# An antibody Fv against a lipoyl-binding domain

Target, a lipoyl-binding domain-containing protein: MVKEVVMPKLSSTMKEGRIVKWLKKEGEKVQAGEPIVEIEAEKVTTKVEAPVSGTLEKILAPEGSTIPPGQPIALIREE

Starting antibody Fv: VH: EVQLVESGGGLVQPGKSLKLSCEASGFTFSDHIMHWVRQAPGRGLESVAYISDSGSSTKYADAVKGRFTVSRDNAKNLLFLQMNILKSEDTAMYYCARNKFGLDYWGQGTMVTVSS VL: DIQMTQSPSSLPASLGDRVTINCQASQDIYGALNWYQQKPGKAPKLLIYYANNLEDGVPSRFSGSGSGRDSSFTISSLESEDIGSYYCQQSLQQPWTFGPGTKLEIK

Predicted complex (target, then binder):
Amino acid sequence: MVKEVVMPKLSSTMKEGRIVKWLKKEGEKVQAGEPIVEIEAEKVTTKVEAPVSGTLEKILAPEGSTIPPGQPIALIREE
Amino acid sequence: EVQLVESGGGLVQPGKSLKLSCEASGFTFSDHIMHWVRQAPGRGLESVAYISDSGSSTKYADAVKGRFTVSRDNAKNLLFLQMNILKSEDTAMYYCARNKFGLDYWGQGTMVTVSS
Amino acid sequence: DIQMTQSPSSLPASLGDRVTINCQASQDIYGALNWYQQKPGKAPKLLIYYANNLEDGVPSRFSGSGSGRDSSFTISSLESEDIGSYYCQQSLQQPWTFGPGTKLEIK
């Protein structure tokens, strides 16, 4: 089953997040709660965690991308 | 206010070279991916080139690969497009555009006409 | 490259009409779809980003939607200032590619 990872809405005023760095590669195993990407929003850098355990199947938003909250940024194949 | 100003267009003969410039102001240029987009007269929009915020990564449309080179000087807020071996099909208005979600600011364009 | 198609290519409409323009990508684009307006002699202007987000300063009569490969753009009530060409563009994969455009005209 494929689960979308979305850009989180970290505050009611957040309009965008920037992908700073992917901490995992496509094809890499991940566990729920594990940091997978570092983002910058409202001048604060934070880490987004995998919502499920599985394989990081595809990165949709490459480093440097500016993404609105709720937009899919990666796909995890749940196992 | 965000401004993008292209320059360097003109009339050139096939096989010749031309270098376009785009001067950015009103934002932190080095934080933004930049694009060149062109539009042939009476035609639609066509992506030409992409350059990352640092300049370390570039991508090109197939029609211009090997002939065009995008570059930037972040200290001077300048974006460049070196166009070599120009062809009549390169005749177009050339825009520089800022990347955010989409291309949220565009210059007014500089016209390149390639004609014998 | 991701190919984009767009329909209709030309759209005559009356003031006050609800108009819809459709756009299709050659593959799933996960909502990475933007819409631009270009008035004659002017640079394009971003209206909608990531399928359904309205750019600041764009009137609320404009909206967008999309899923998978398919996207649509709607003007709820056409005004005379809306005449121009409209382009969709996928923003998933470089090079970003545009649809061929739709020319919106008042009949």

The site combines strand residues of the target (Glu4, Glu16, Gly64 through Ile67, and Leu75) with loop residues (Lys15, Leu60, Glu63, Pro68, Gln71 and Pro72). In the starting design, the heavy chain (HC) meets Glu16 and the stretch from Thr66 to Pro68, while the light chain (LC) covers Leu60, Pro68, Gln71 and Leu75.

Antibody residues carry an HC or LC label and are numbered sequentially along each chain. Each mutant is built from, and compared with, the current lead, which is initially the starting design. All structures and binding effects described here are computed predictions, not measurements.

## The Glu16 salt bridge and the Leu60 patch

The first mutant is HC Lys100→His/LC Tyr30→Phe. The lysine, in CDR-H3, forms a salt bridge with target Glu16 and touches Thr66. The tyrosine, in CDR-L1, rests against target Leu60 and Leu75 and shares a backbone hydrogen bond with Gln71. The mutant is predicted to bind far worse, and no reliable bound structure emerges. Histidine is shorter than lysine and mostly neutral, so a lost salt bridge is a plausible cause, though the missing tyrosine hydroxyl may also matter.

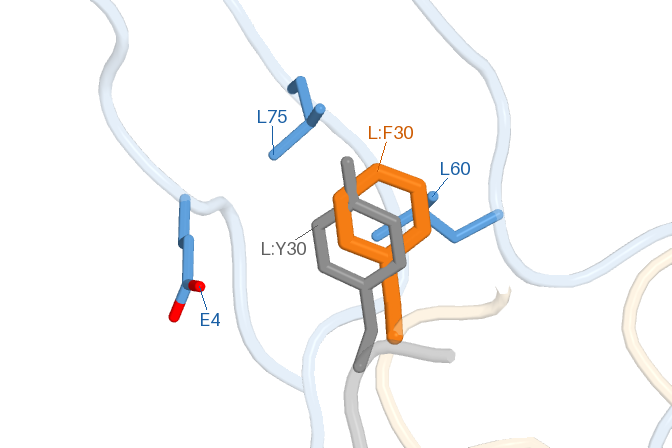
LC Tyr30→Phe near target Glu4, Leu60 and Leu75, with the old side chain in gray, the new one in orange and target residues in blue. In every panel, a dashed line is a polar contact in that particular model; the text counts only contacts that most of the models share.

LC Tyr30→Phe/LC Leu92→Asp pairs the same ring swap with one in CDR-L3, where the leucine contacts target Leu60. This combination is predicted to weaken binding greatly, leaving the placement of the Fv uncertain. Aspartate probably suits the patch poorly, since a carboxylate gives up water at a cost that a leucine neighbor cannot repay.

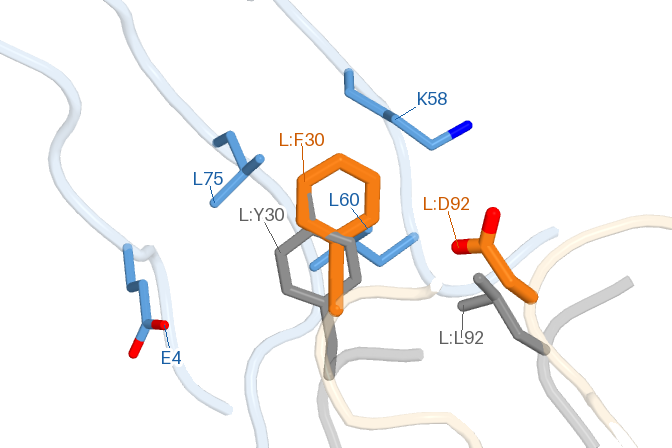
LC Tyr30→Phe/LC Leu92→Asp with target Glu4, Lys58, Leu60 and Leu75.

HC Lys100→Leu/LC Tyr30→Lys/LC Leu92→Asn alters the partner of target Glu16 and both partners of Leu60. It is predicted to impair binding severely, with no dependable contacts to inspect. The chemistry looks inverted: a hydrocarbon now faces the acid, while polar groups face the hydrophobic patch.

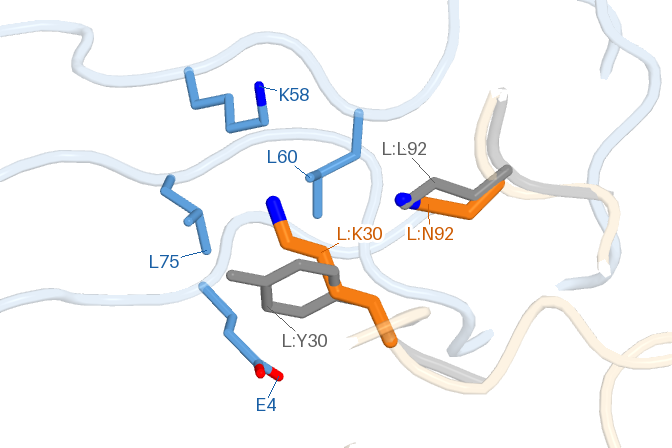
LC Tyr30→Lys/LC Leu92→Asn, overlaid on the lead's pose, with target Glu4, Lys58, Leu60 and Leu75.

## CDR-H1 and the surface around Pro68

In HC Ile33→Val/HC Phe101→Tyr/LC Tyr49→Phe, each swap is conservative. HC Ile33, in CDR-H1, has no steady contact. HC Phe101, in CDR-H3, lies across target Glu16, Thr66, Ile67 and Pro68, and LC Tyr49, in the framework, also touches Pro68. The mutant is predicted to bind much worse and has no well-defined docking position. The added hydroxyl at HC 101 may crowd a tight space, but the three effects cannot be separated.

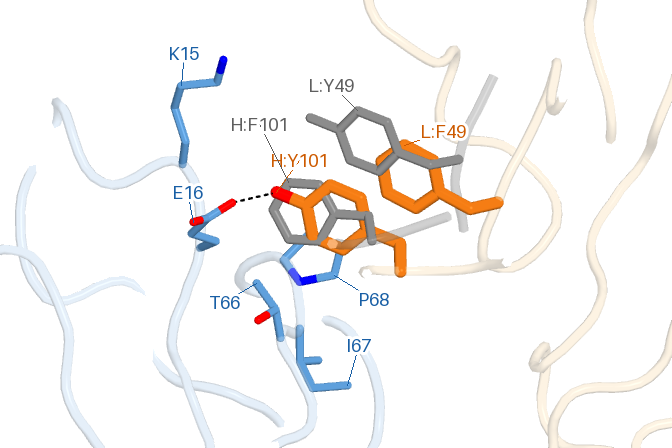
HC Phe101→Tyr/LC Tyr49→Phe with target Lys15, Glu16, Thr66, Ile67 and Pro68.

HC Ile33→Glu changes only the CDR-H1 isoleucine, which has no regular partner on the target. The swap is predicted to weaken binding sharply, and the complex cannot be modelled with confidence. No lost contact explains this. Repulsion from nearby target Glu63 is one possibility, and disturbance of the antibody's own loops is another.

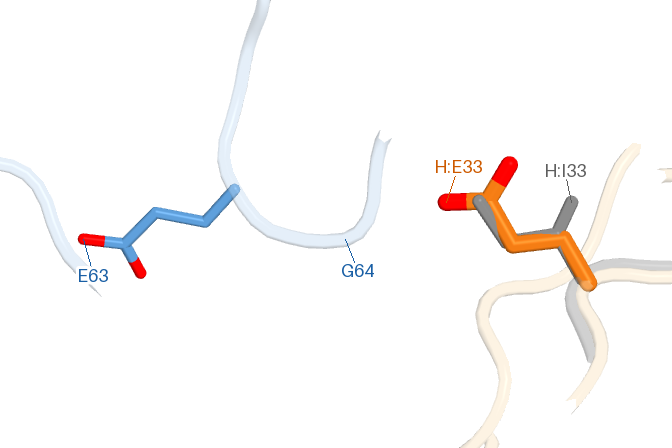
HC Ile33→Glu, superposed on the lead's pose, beside target Glu63 and Gly64.

Next comes HC Ile33→Ser/HC Phe101→Leu/LC Tyr50→Trp. Along with the isoleucine, it replaces two rings that meet target Pro68, of which the CDR-L2 tyrosine also touches Gln71. The resulting Fv is predicted to bind far worse, without a trustworthy pose. Serine removes hydrophobic bulk and tryptophan demands extra room, and either could be responsible. The result says little about the leucine alone.

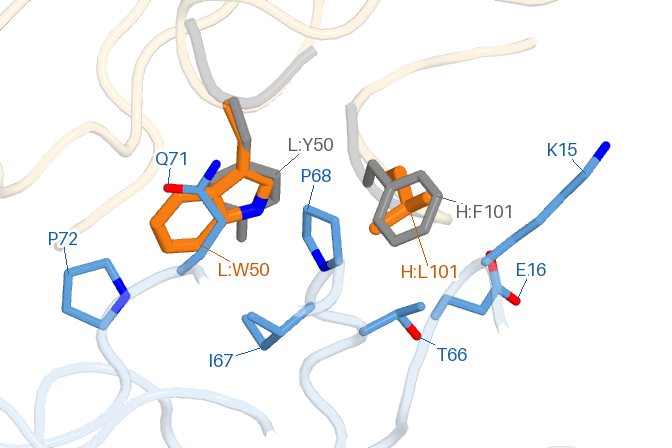
HC Phe101→Leu/LC Tyr50→Trp with target Lys15, Glu16, Thr66 through Pro68, Gln71 and Pro72.

LC Tyr50→Glu/LC Leu92→Gly replaces the ring against target Pro68 and Gln71 and the side chain against Leu60. The pair is predicted to impair binding heavily, and the binding mode is unresolved. Aromatic faces stack well on proline, which glutamate cannot imitate, and glycine has no side chain to cover a leucine. Both patches probably lose nonpolar contact.

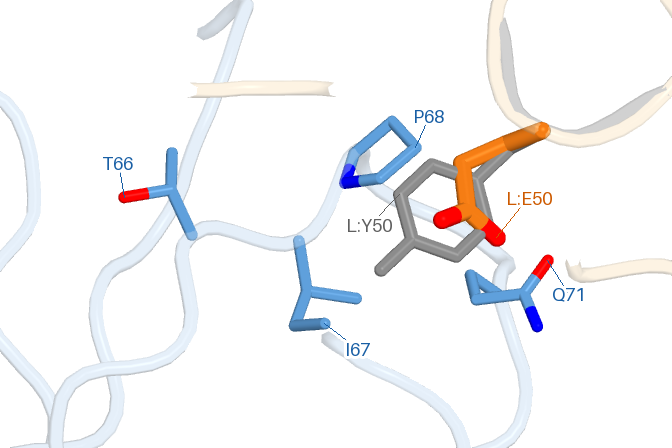
LC Tyr50→Glu, placed on the lead's pose, with target Thr66, Ile67, Pro68 and Gln71.

## The light-chain tyrosines

LC Tyr30→His/LC Tyr50→Arg exchanges the two tyrosines that meet target Gln71, one from the Leu60 side and one from the Pro68 side. This mutant is predicted to bind much worse, and no convincing complex forms in the model. Both replacements have flat groups, but they are more polar than tyrosine and may cover leucine and proline less well.

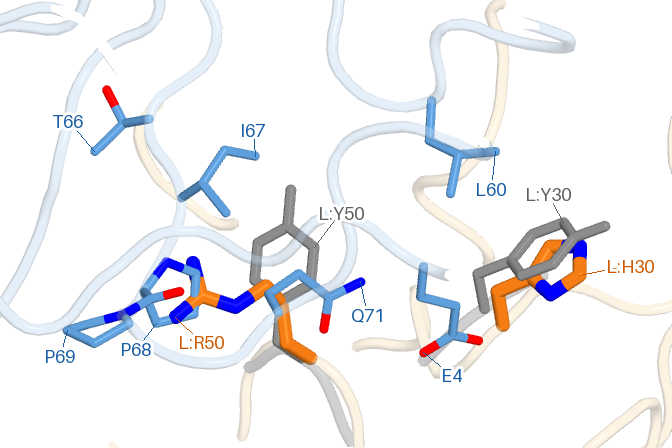
LC Tyr30→His/LC Tyr50→Arg, overlaid on the lead's pose, with target residues including Leu60, Pro68 and Gln71.

In LC Gly31→Ala/LC Tyr49→Asn, the CDR-L1 glycine only grazes target Gln71, while the tyrosine leans on Pro68. Together the swaps are predicted to weaken binding greatly, and the Fv finds no clear seat. Asparagine may be too short to reach the proline, or the new methyl group may crowd Gln71 or strain the loop.

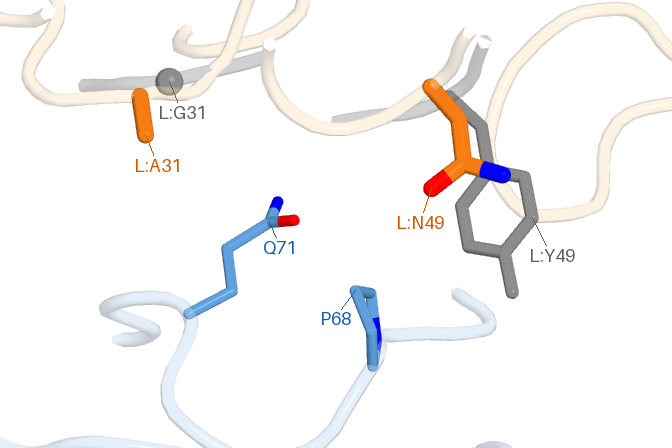
LC Gly31→Ala/LC Tyr49→Asn with target Pro68 and Gln71.

HC Ile33→Ala/HC Lys100→Tyr/LC Tyr30→His trims the CDR-H1 side chain and replaces both the lysine paired with target Glu16 and the ring over Leu60 and Leu75. It is predicted to bind far worse, with no reliable geometry. Tyrosine can donate a hydrogen bond to glutamate but offers no countercharge, one likely cost among several.

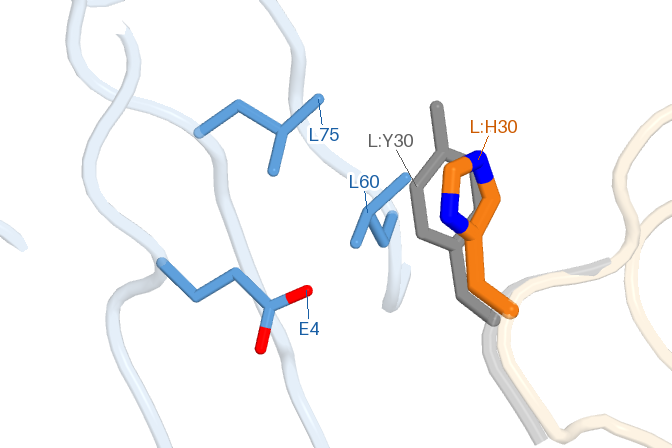
LC Tyr30→His, superposed on the lead's pose, near target Glu4, Leu60 and Leu75.

HC Ile33→Val/LC Tyr30→Met shortens the noncontacting isoleucine and puts a flexible chain in place of the ring on the target's two leucines. The combination is predicted to impair binding severely, and its contacts remain undetermined. Both new residues are hydrophobic, which suggests that size or shape matters at one or both positions.

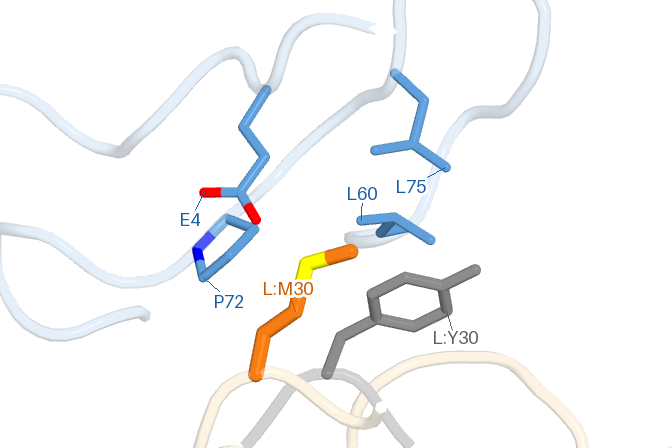
LC Tyr30→Met with target Glu4, Leu60, Pro72 and Leu75.

LC Tyr49→Asn/LC Tyr50→Phe changes the adjacent tyrosines on target Pro68, the second of which also reaches Gln71. The mutant is predicted to bind much worse, again without a credible pose. Losing the ring at LC 49 seems the larger chemical change, but a role for the LC 50 hydroxyl cannot be excluded.

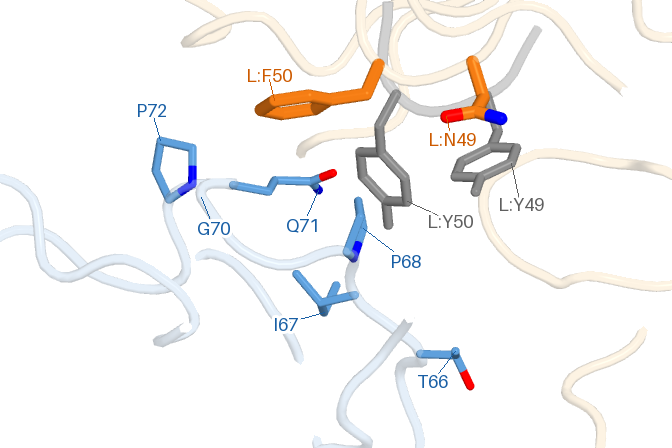
LC Tyr49→Asn/LC Tyr50→Phe with target Thr66 through Pro68 and Gly70 through Pro72.

## The heavy chain along Gly64 to Pro68

HC Phe101→Val puts a small branched side chain in place of the ring spanning target Glu16, Thr66, Ile67 and Pro68. The swap is predicted to improve binding, and this mutant becomes the current lead. Valine keeps Glu16 and Thr66 but gives up Ile67 and Pro68, while HC Ile33 now reaches target Gly64. The ring may have fitted awkwardly, holding the heavy chain away from the strand. A residue that touches more of the target is not necessarily the better fit.

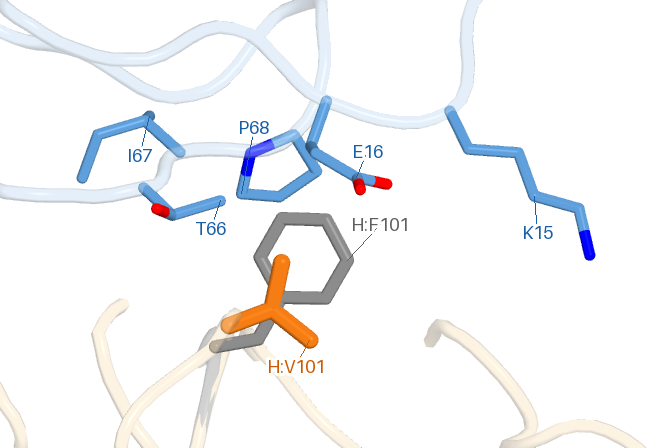
HC Phe101→Val with target Lys15, Glu16, Thr66, Ile67 and Pro68.

On that background, HC Ile33→Phe/HC Lys100→Arg enlarges the residue touching target Gly64 and the one salt-bridged to Glu16. The mutant is predicted to bind better, and both swaps are carried forward. Phenylalanine stays on Gly64, where the absence of a side chain exposes flat backbone suited to a ring. Arginine keeps the salt bridge and also lies against Glu16, perhaps because its broad guanidinium group presents more surface. Either swap, or both, may supply the gain.

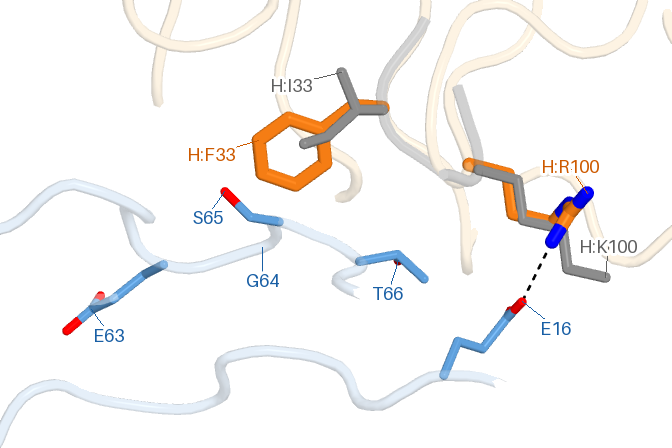
HC Ile33→Phe/HC Lys100→Arg with target Glu16 and Glu63 through Thr66.

HC Asp53→Leu/HC Val101→Leu/LC Ile29→Leu follows. The valine contacts target Glu16 and Thr66, whereas the CDR-H2 aspartate and CDR-L1 isoleucine have no lasting contacts. The trio is predicted to strengthen binding and becomes the current lead. HC Leu101 adds contact with target Ile67 and Pro68 and a backbone hydrogen bond with Thr66. HC Leu53 brushes Gly64, and LC Leu29 stays clear of the target. Elsewhere, HC Phe33 extends to target Ser65 and LC Asn53 meets Pro68.

Leucine at HC 101 plausibly restores the reach of phenylalanine without its rigid bulk, though removing an acid near target Glu63 could also help. The same leucine appeared beside HC Ser33 and LC Trp50 in a mutant predicted to bind far worse, so any benefit appears to depend on its companions.

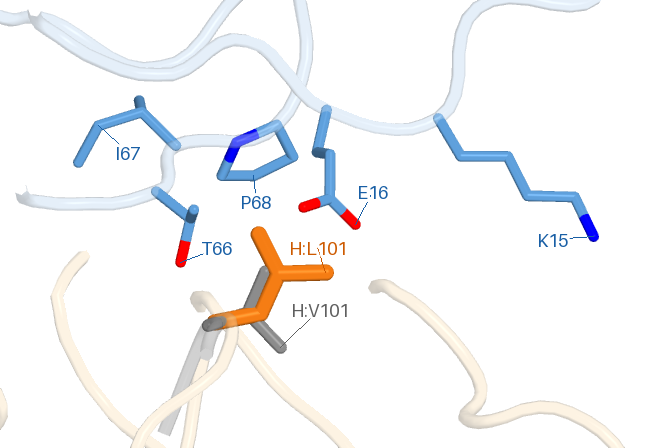
HC Val101→Leu with target Lys15, Glu16, Thr66, Ile67 and Pro68.

## Light-chain contacts at Lys15 and Leu60

LC Asp56→Asn neutralizes a CDR-L2 residue that, in the current lead, forms a salt bridge with target Lys15. The swap is predicted to weaken binding and is not kept. Asparagine makes no steady contact, and LC Asn53 also loses its hold on target Pro68. Because aspartate and asparagine are nearly the same size, the charge is probably what helps keep this loop against the target.

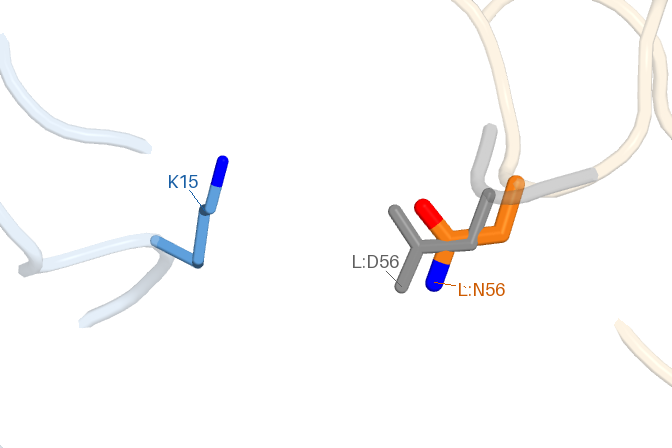
LC Asp56→Asn beside target Lys15.

LC Tyr30→Lys/LC Leu92→Phe replaces both residues on target Leu60. The tyrosine now also touches Pro72, in addition to Leu75 and its backbone hydrogen bond with Gln71. The mutant is predicted to bind far worse, with no confidently placed complex, and the lead stands. Lysine brings a charge to a largely nonpolar surface, and phenylalanine may be too bulky for the space beside it.

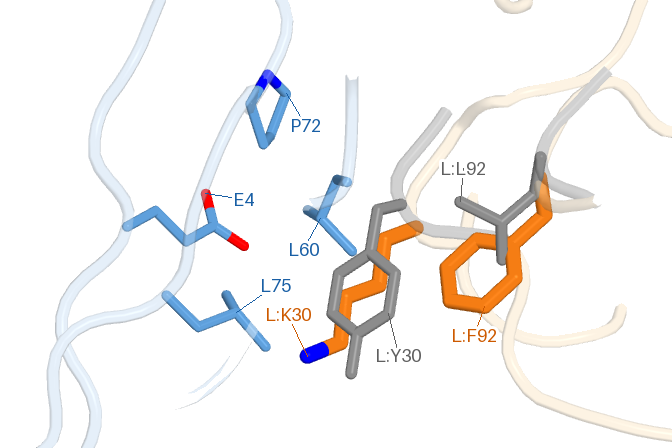
LC Tyr30→Lys/LC Leu92→Phe, overlaid on the lead's pose, with target Glu4, Leu60, Pro72 and Leu75.

## What the target asks of a binder

The best design overall differs from the start by HC Ile33→Phe/HC Asp53→Leu/HC Lys100→Arg/HC Phe101→Leu/LC Ile29→Leu. It is predicted to bind far better than the starting Fv, although its modelled interface is only moderately confident.

Final design: VH: EVQLVESGGGLVQPGKSLKLSCEASGFTFSDHFMHWVRQAPGRGLESVAYISLSGSSTKYADAVKGRFTVSRDNAKNLLFLQMNILKSEDTAMYYCARNRLGLDYWGQGTMVTVSS VL: DIQMTQSPSSLPASLGDRVTINCQASQDLYGALNWYQQKPGKAPKLLIYYANNLEDGVPSRFSGSGSGRDSSFTISSLESEDIGSYYCQQSLQQPWTFGPGTKLEIK

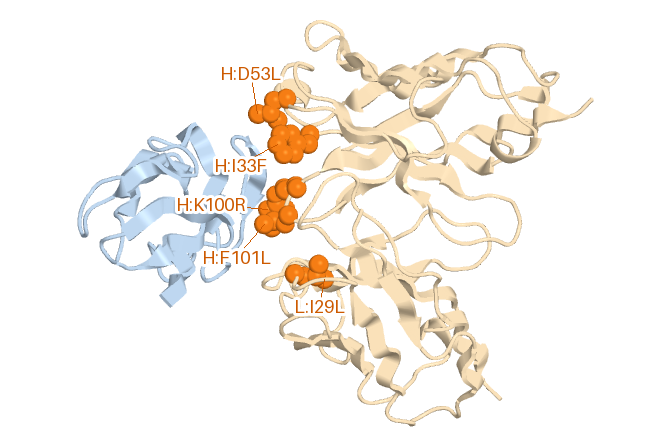
The whole final complex, with the target in pale blue, the binder in pale orange and the side chains that differ from the start as orange spheres.

The predictions favor a nonpolar center with complementary charges at the target's Glu16 and Lys15. Glu16 is best served by a positive side chain at HC 100, arginine in the final design, and Lys15 by an acid at LC 56. Along the target's Gly64 to Pro68 stretch, they favor a large hydrophobic residue such as phenylalanine at HC 33 and an aliphatic one, leucine or valine, at HC 101.

On the light chain, the predictions favor keeping LC Tyr49 and LC Tyr50 around target Pro68, supported by LC Asn53, and keeping LC Tyr30 and LC Leu92 over the Leu60 patch. Every mutant that alters one of these tyrosines or the leucine is predicted to bind far worse, though each carries other swaps too.

The clearest things to avoid, each tested alone, are an acid at HC 33 and loss of the charge at LC 56. With less certainty, the predictions also argue against a neutral residue at HC 100, an aromatic ring at HC 101, and charged or small polar side chains facing the target's leucines and Pro68.